# Editing a nanobody against a methyl-accepting chemotaxis protein

The target is a methyl-accepting chemotaxis protein from Campylobacterales, possibly a single domain of it: MVILKCVDELLTHIKSVEENVIKLSNDSLMNMSTFMEENSLEIDDKLSSAFQYQDIITQQLSATIEAIDSMKSSMNRFTTSYESDESLTEQSMVKLQEKLTDTLEKAKDKNNRFSGKFSQDSSDDEIEFF

The starting binder is a 117-residue nanobody: EVQLVESGGGLVQPGGSLRLSCAASGGDSDIKIMGWFRQAPGKEREFVAAILFKKQGGAYADSVKGRFTISADNSKNTAYLQMNSLKPEDTAVYYCAKLGSGSGNDWGQGTLVTVSS

Modelled complex:
């Protein structure tokens, strides 16, 4: 399916960009530490928030990368099934939709748990099933 | 591929002290920044302290400043967290981290600290 292949390529690019952001964030931290070492400077307590934010950013980007990997895997299995037996298309589409929905919910839950106070989203899919 | 192993956690009464250790092993002998984070049940992981591994002096979260001291022993590839005047709100799993790895921080498995009478 041409459109799923295009989405897969887009997800590959987005993942690559997010991995590079993590690397640049860490390189920035390492460059700062090298500068401090070379100039005999000490870490200041004002950098506490920078260390906390670096961890938060890394956790959130890692959760998104994990979701991307899961989506790509699910789409690959669907594409493989479709190409080998088109008669399974409808059932495979429902299964793909369920896996992508589950992946999205897990990703949102991880990001909300890390940011903490705003994980209550009672208007979402969970309420619809009561 | 660095592996970090925390030790020294346990149960202690308020006002007591504990010393956490984080031994780094495997692969990477060029550690620049080591830190400690903690996570209490139902709360976000929060920064506690960090040190430039080859220098003295550290950065501390406001909640632990004056009570906790971070240090490092380069010859043993080990970072330490001396925790004094412990309070019940210090109860958490404490994680050691090597900051700034290419895919994010490298984390230890965590060591539980419980402050309770």
């Amino acid at each position: 399916m041409v459109i799923l292949k295009c989405v897969d390529e887009l997800l590959t690019h987005i993942k690559s960009v997010e991995e590079n952001v993590i690397k640049l964030s860490n390189d920035s931290l390492m460059n700062m530490s090298t500068f401090m070492e070379e100039n005999s400077l000490e870490i200041d307590d004002k950098l506490s928030s920078a260390f906390q934010y670096q961890d938060i950013i890394t956790q959130q980007l890692s959760a998104t990368i994990e979701a991307i990997d899961s989506m790509k895997s699910s789409m690959n299995r669907f594409t493989t099934s479709y190409e080998s037996d088109e008669s399974l298309t409808e059932q495979s589409m429902v299964k793909l939709q369920e896996k992508l929905t589950d992946t999205l919910e897990k990703a949102k839950d991880k990001n909300n748990r890390f940011s903490g106070k705003f994980s209550q989203d009672s208007s979402d899919d969970e309420i619809e099933f009561f | 591929e660095v592996q970090l192993v925390e030790s020294g956690g346990g149960l202690v009464q308020p006002g007591g002290s504990l010393r956490l250790s984080c031994a780094a092993s495997g692969g990477d002998s060029d550690i620049k920044i080591m830190g400690w984070f903690r996570q209490a049940p139902g709360k976000e992981r929060e920064f506690v302290a960090a040190i430039l591994f080859k220098k003295q002096g550290g950065a501390y979260a406001d909640s632990v400043k004056g009570r906790f001291t971070i240090s490092a022993d380069n010859s043993k590839n080990t970072a330490y967290l001396q925790m004094n005047s412990l309070k019940p709100e210090d109860t958490a799993v404490y994680y050691c981290a090597k900051l700034g790895s290419g895919s994010g921080n490298d984390w230890g498995q965590g060591t539980l600290v419980t402050v309770s009478s």

Residues are numbered sequentially along each chain, not by an antibody scheme. All structures and binding effects here are computed rather than measured, and may be mistaken.

The site is mostly helical. At the start, the binder's framework lies against the target's Phe51, Gln52 and Asp55. Of the binding loops, CDR1 meets the target's Met30 and Ser33, CDR2 its Glu37 and Ile43, and CDR3 its Asn26 and Gln54. Each variant is made by editing the best binder design so far and is judged against it.

## Ile51 to Thr and Asn105 to Ser

With these edits in CDR2 and CDR3, is predicted binding tightened or loosened?

Result: Loosened, by the look of it, so both are dropped.

Ile51 only grazes the target's Ile43, while Asn105 hydrogen-bonds to the target's Gln54. A shorter serine may not reach that partner, but the variant has no reliable modelled placement, so the cause stays open.

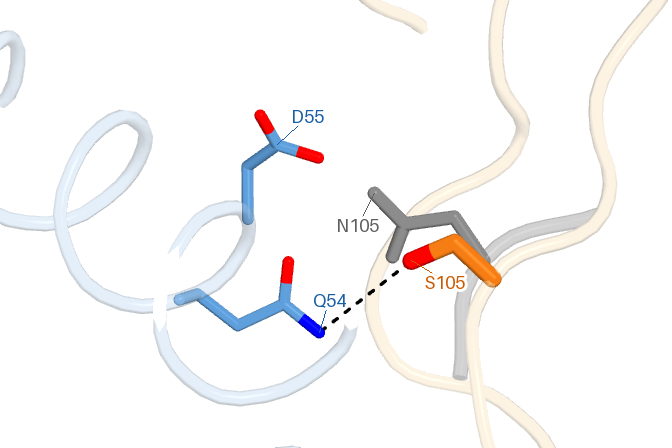
Asn105 to Ser beside the target's Gln54 and Asp55, with the old side chain gray, the new one orange and target residues blue. Only one of the repeated predictions is pictured each time, with dashes for its possible hydrogen bonds; the description keeps to bonds found in a majority of the models.

## Gly100 to Pro, Ser101 to Arg and Gly102 to Asn

How would you rate these CDR3 edits: helpful, harmful or neutral?

Result: They are predicted to hurt badly, and are discarded.

The original stretch skims the target, with the backbone of Ser101 hydrogen-bonded to the target's Asn26. The variant finds no dependable position. Replacing two flexible glycines, one with rigid proline, may deny the loop the shape it needs.

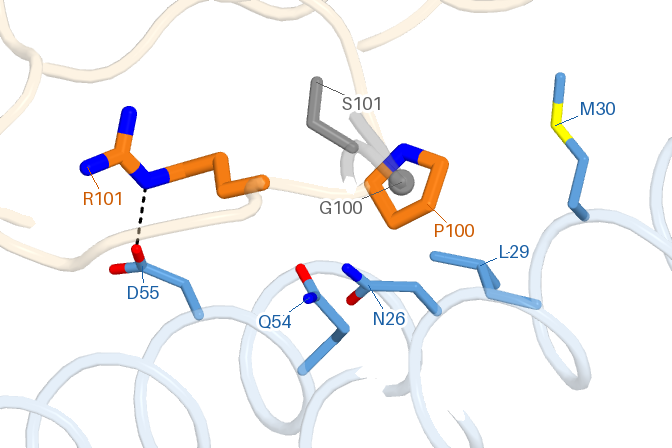
Gly100 to Pro and Ser101 to Arg near the target's Asn26, Leu29 and Met30.

## Ser103 to Tyr and Asn105 to Tyr

Do these CDR3 edits make the binder stickier in the model?

Result: Yes, it is predicted to be stickier, and both are carried forward.

Where Ser103 hardly reaches the target, Tyr103 rests on the target's Glu19, Ile22 and Lys23. Tyr105 gives up the hydrogen bond to the target's Gln54, but lies against that residue and Asp55 and bonds to the backbone of the target's Phe51. Broad rings probably cover these helices better than small side chains, though the credit cannot be divided here.

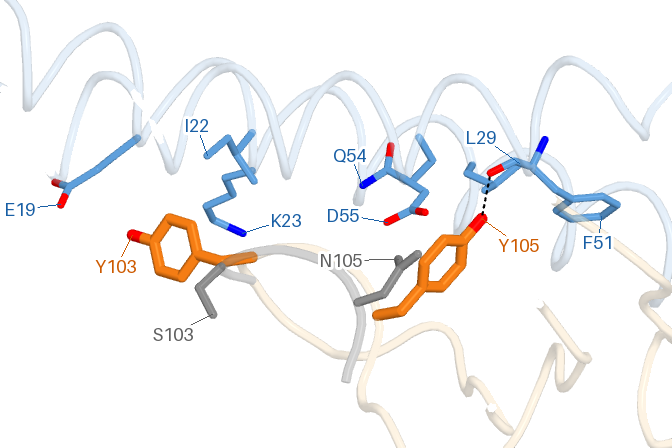
Ser103 to Tyr and Asn105 to Tyr, with the target's Glu19, Ile22, Lys23, Phe51, Gln54 and Asp55.

## Ala59 to Trp

What does this CDR2 edit do to predicted binding strength?

Result: Predicted strength decreases, so Ala59 stays.

Alanine touches the target's Ile43 and Asp44, whereas tryptophan reaches its Met36, Ile43, Leu47 and Phe51. That looks like a good hydrophobic match, but the binder's Lys32 loses a salt bridge, Leu52 a packing contact and Tyr60 a backbone hydrogen bond. The bulky ring may push its neighbours out of place.

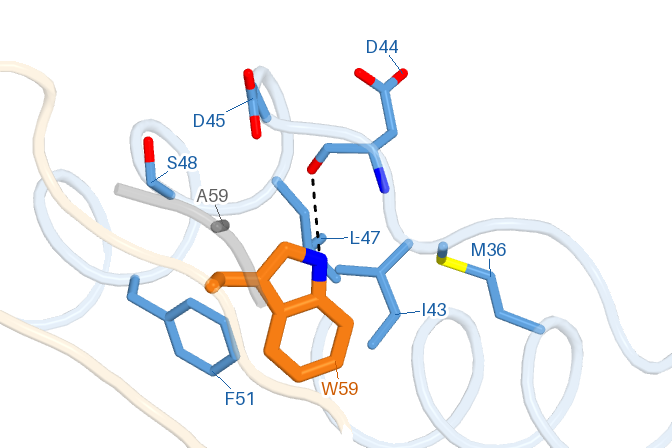
Ala59 to Trp among the target's Met36, Ile43, Leu47 and Phe51.

## Leu52 to Phe

How does this CDR2 variant compare with the best design so far in predicted affinity?

Result: It outperforms that design in the model, and Phe52 is adopted.

Leucine sits against the target's Ser33, Met36 and Ile43. Phenylalanine trades Met36 for the target's Glu37 and Leu47, suggesting that a flat, nonpolar ring fills this spot better. The binder's Lys55 also gains hydrogen bonds to the target's Glu37 and Ser40, although the binder's Lys32 loses its salt bridge.

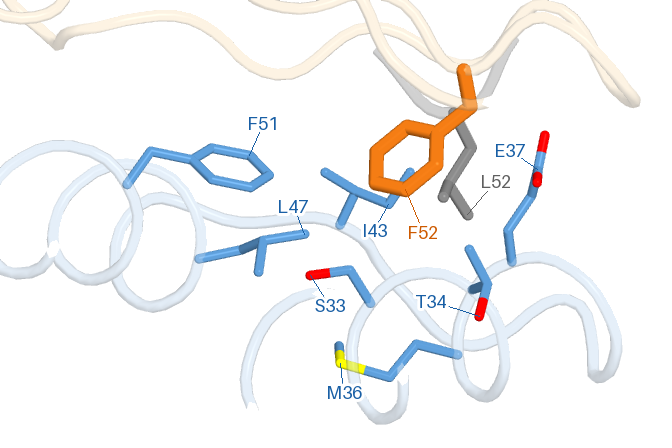
Leu52 to Phe beside the target's Ser33, Glu37, Ile43 and Leu47.

## Tyr105 to Phe

Should this CDR3 variant be considered a downgrade?

Result: Yes, a predicted downgrade, so Tyr105 remains.

The ring still lies on the target's Gln54 and Asp55, but the hydrogen bond to the backbone of the target's Phe51 becomes a simple packing contact. Only a hydroxyl has been removed, so that bond probably matters.

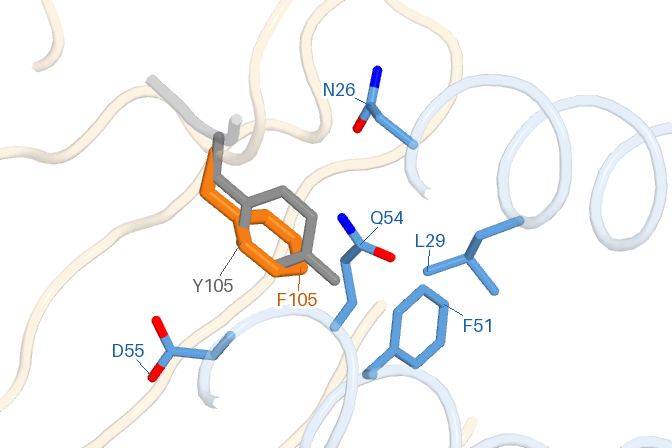
Tyr105 to Phe next to the target's Phe51, Gln54 and Asp55.

## Tyr103 to Glu and Tyr105 to Phe

Does this CDR3 pair tighten or loosen the modelled binding?

Result: It appears to loosen it, and neither edit is kept.

Phe105 again lacks the hydrogen bond. Glu103 leaves the target's Glu19 and Lys23 and merely brushes its Ile22 and Asn26, forming no salt bridge. Since Phe105 is unfavorable alone, the glutamate's own cost is unclear.

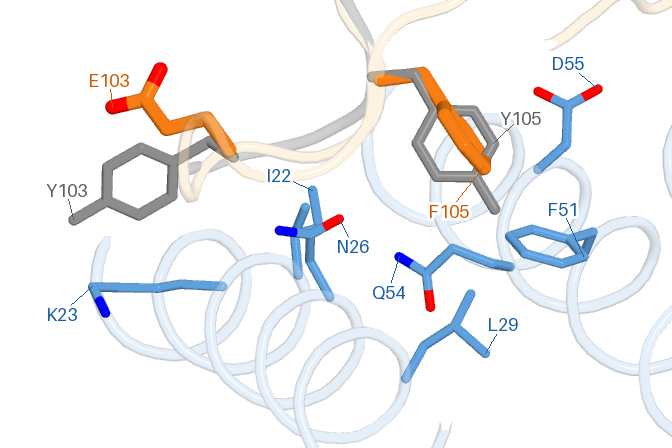
Tyr103 to Glu and Tyr105 to Phe, with the target's Ile22, Lys23, Asn26 and Phe51.

## Leu99 to Gln

Does this CDR3 edit help, hurt or make no difference?

Result: It hurts predicted binding, so Leu99 is retained.

Leucine presses against the target's Phe51, while glutamine lies on the target's Met30 instead. A polar amide is probably a poor substitute between these nonpolar side chains.

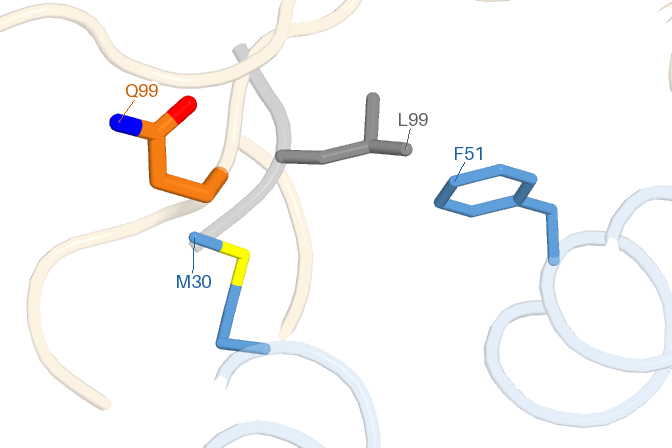
Leu99 to Gln near the target's Met30 and Phe51.

## Phe52 to Tyr

Is the binder expected to be stickier with this CDR2 edit?

Result: No, it is predicted to be less sticky, and Phe52 stays.

Tyrosine adds a hydrogen bond to the backbone of the target's Ser33 but loses touch with the target's Leu47. The bond may not repay the lost packing and the cost of taking a hydroxyl out of water. The same group that seems useful at binder position 105 seems unwelcome here.

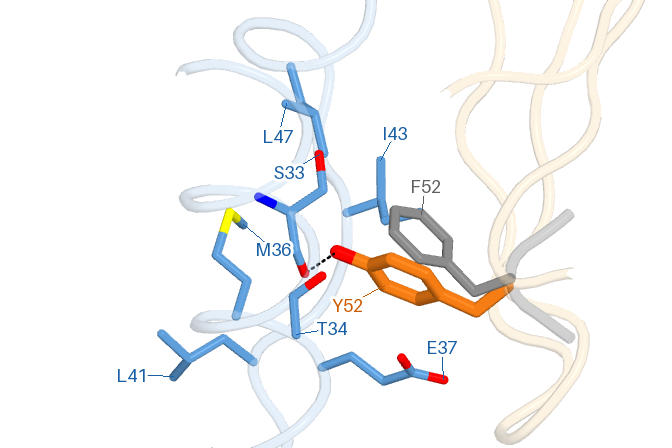
Phe52 to Tyr beside the target's Ser33, Glu37, Ile43 and Leu47.

## Lys55 to His

What is the impact of this CDR2 edit on computed binding strength?

Result: Computed strength falls, and the edit is set aside.

Lys55 makes hydrogen bonds with the target's Glu37, Glu38 and Ser40. Histidine keeps contact with Glu37 alone. Shorter and mostly uncharged, it probably suits this acidic stretch less well.

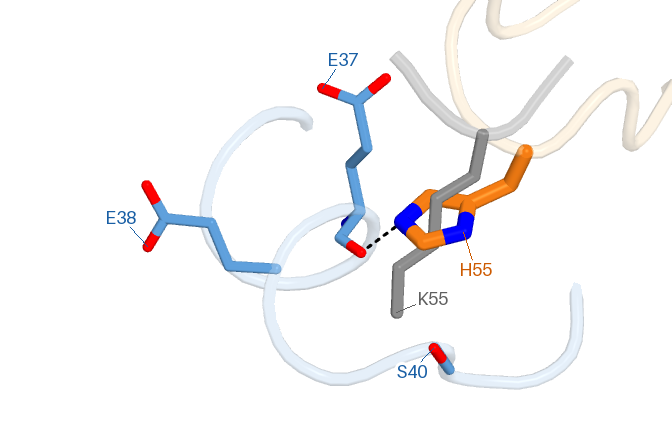
Lys55 to His near the target's Glu37, Glu38 and Ser40.

## Lys54 to Arg, Gly58 to Asp and Tyr105 to Lys

How does this variant's expected affinity compare with that of the best design so far?

Result: It is predicted to fall far short, and all three edits are dropped.

In CDR2, Lys54 and Gly58 make only glancing contact, while Tyr105 in CDR3 supplies both packing and a hydrogen bond. Losing the tyrosine is a plausible cause, but without a trustworthy model of the complex, no single edit can be blamed.

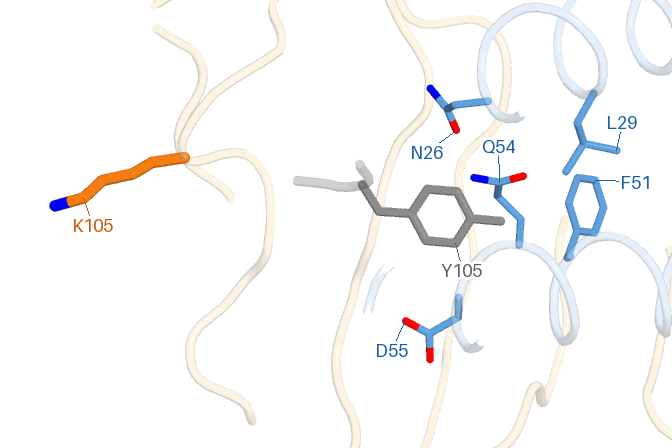
Tyr105 to Lys, with the variant laid onto the earlier design's pose, near the target's Phe51, Gln54 and Asp55.

## Gln56 to Gly, Gly57 to Ser and Ser101 to Met

Would you call this variant a downgrade?

Result: No, it is a predicted upgrade, and all three edits are carried forward.

In CDR3, Ser101 just skims the target's Asn26, whereas methionine stretches across its Asp27 and Met30. In CDR2, position 56 remains peripheral and Ser57 gains a hydrogen bond to the target's Glu37. The binder's Lys54 also forms a salt bridge with the target's Glu38, and its Phe52 reaches the target's Phe51. Any of these could contribute.

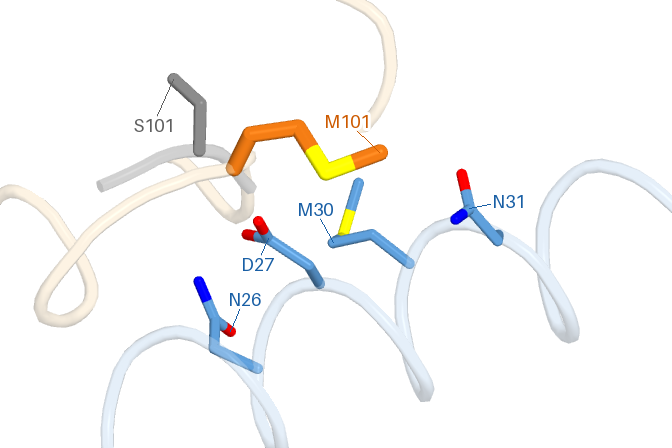
Ser101 to Met beside the target's Asn26, Asp27 and Met30.

## Gly102 to Phe

With this CDR3 edit, is the predicted hold tighter or looser?

Result: Looser, it seems, so Gly102 stays.

The glycine backbone hydrogen-bonds to the target's Asn26 and Asp27. Phenylalanine exchanges those bonds for contact with the target's Lys23, and the binder's Met101 loses its packing. Having no side chain probably lets this part of the loop lie close to the helix.

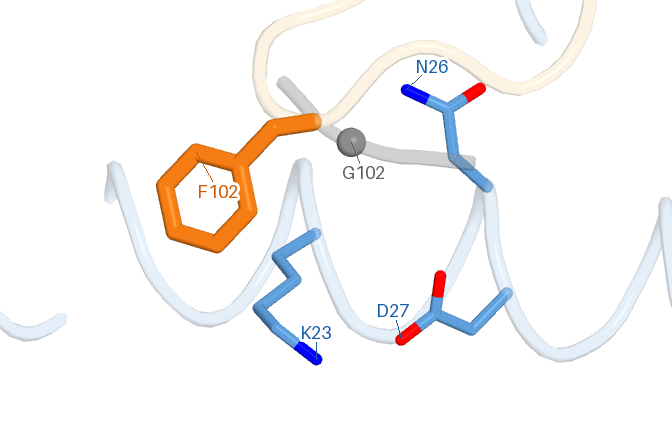
Gly102 to Phe near the target's Lys23, Asn26 and Asp27.

## Ser57 to Ala

Is this CDR2 edit helpful, harmful or neutral?

Result: It is roughly neutral in the prediction, and the design keeps Ser57.

Alanine cannot make serine's hydrogen bond to the target's Glu37, so that bond appears dispensable. This hints that the earlier three-edit gain owes more to Met101 or Gly56.

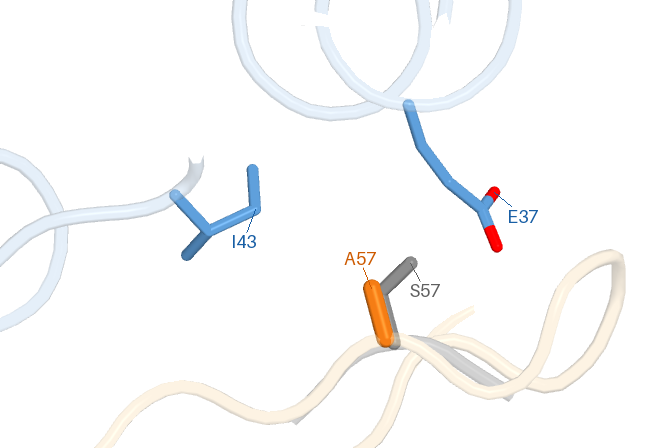
Ser57 to Ala near the target's Glu37 and Ile43.

## Gly100 to Tyr and Tyr103 to His

Do these CDR3 edits make the modelled binder stickier?

Result: No, it is predicted to be less sticky, and both are discarded.

Tyr100 preserves glycine's backbone hydrogen bond to the target's Asn26 but adds no packing. His103 loses the contacts with the target's Glu19 and Lys23, and the binder's Gly102 loses its bond to the target's Asn26. The smaller ring or a disturbed loop could each be responsible.

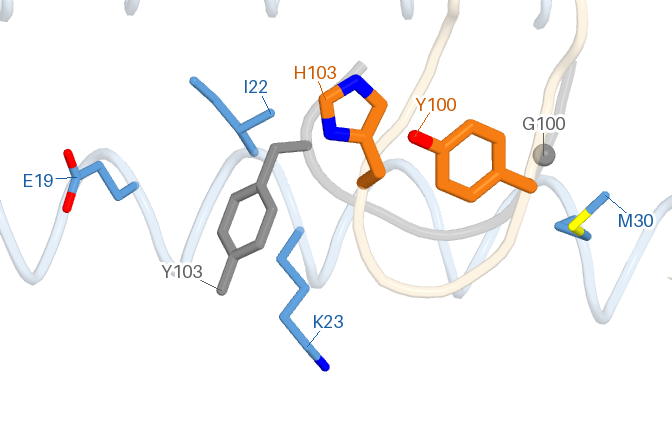
Gly100 to Tyr and Tyr103 to His, with the target's Glu19, Ile22, Lys23 and Met30.

## Ser57 to Ala and Leu99 to Gln

How does this pair of edits affect predicted binding strength?

Result: Predicted strength drops sharply, and neither is kept.

Ala57 again forgoes the bond to the target's Glu37. Gln99 leaves the target's Phe51 for its Met30 and bonds to the backbone of its Asn26, while the binder's Gly100 and Met101 lose their contacts. Since Ala57 alone is neutral, the glutamine is the likelier cause, perhaps by unsettling CDR3.

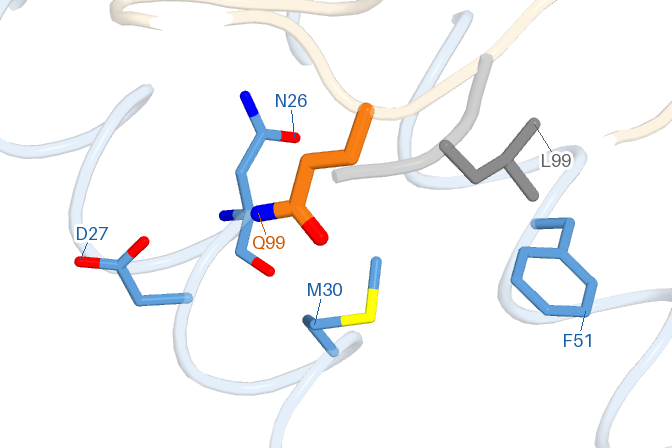
Leu99 to Gln among the target's Asn26, Asp27, Met30 and Phe51.

## Lys54 to Arg, Met101 to Ser and Tyr105 to Phe

Where does this variant stand against the best design so far in computed affinity?

Result: It falls far short in the model, and the edits are dropped.

Arg54 loses the salt bridge to the target's Glu38, Ser101 no longer covers the target's Asp27 and Met30, and Phe105 lacks the bond to the target's Phe51. The losses in CDR2 and CDR3 probably add up.

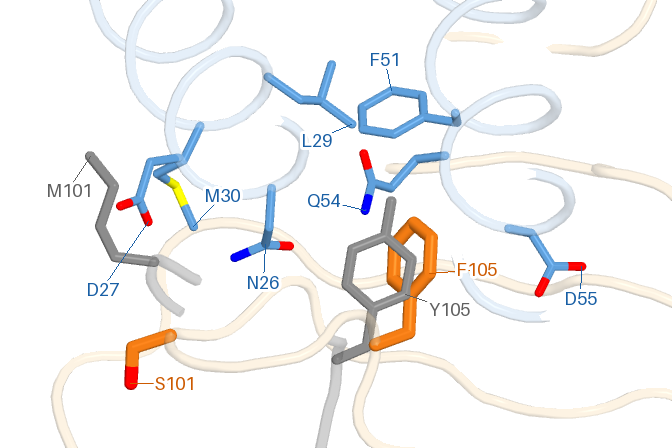
Met101 to Ser and Tyr105 to Phe, with the target's Asp27, Met30, Phe51 and Gln54.

## What this target wants from a binder

The best design overall carries Phe52, Gly56, Ser57, Met101, Tyr103 and Tyr105: EVQLVESGGGLVQPGGSLRLSCAASGGDSDIKIMGWFRQAPGKEREFVAAIFFKKGSGAYADSVKGRFTISADNSKNTAYLQMNSLKPEDTAVYYCAKLGMGYGYDWGQGTLVTVSS

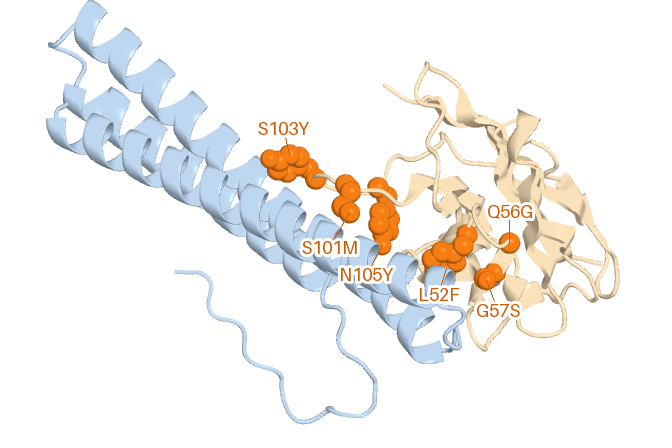
The final complex, with the target pale blue, the binder pale orange and side chains that differ from the start as orange spheres.

This design is predicted to bind far better than the starting nanobody, with moderate confidence in the modelled interface. Its unedited framework still carries much of the contact: Phe47 lies on the target's Phe51 and Gln52, and Arg45 forms a salt bridge with the target's Asp55.

Around the target's Phe51, the predictions favor nonpolar side chains at binder positions 52 and 99, namely phenylalanine and leucine, and a tyrosine at 105 whose hydroxyl can reach the target backbone. Near the target's Glu37 and Glu38 they favor Lys55 and, less certainly, Lys54, while position 57 accepts serine or alanine. Along the target helix from Glu19 to Met30, they favor glycine at binder position 102, probably with Met101 and Tyr103, though neither of those is tested alone.

The predictions argue against large rings at binder positions 59 and 102, added polarity at 52 and 99, and removing the hydroxyl at 105. They favor a new contact mainly when it leaves the important neighbouring ones intact.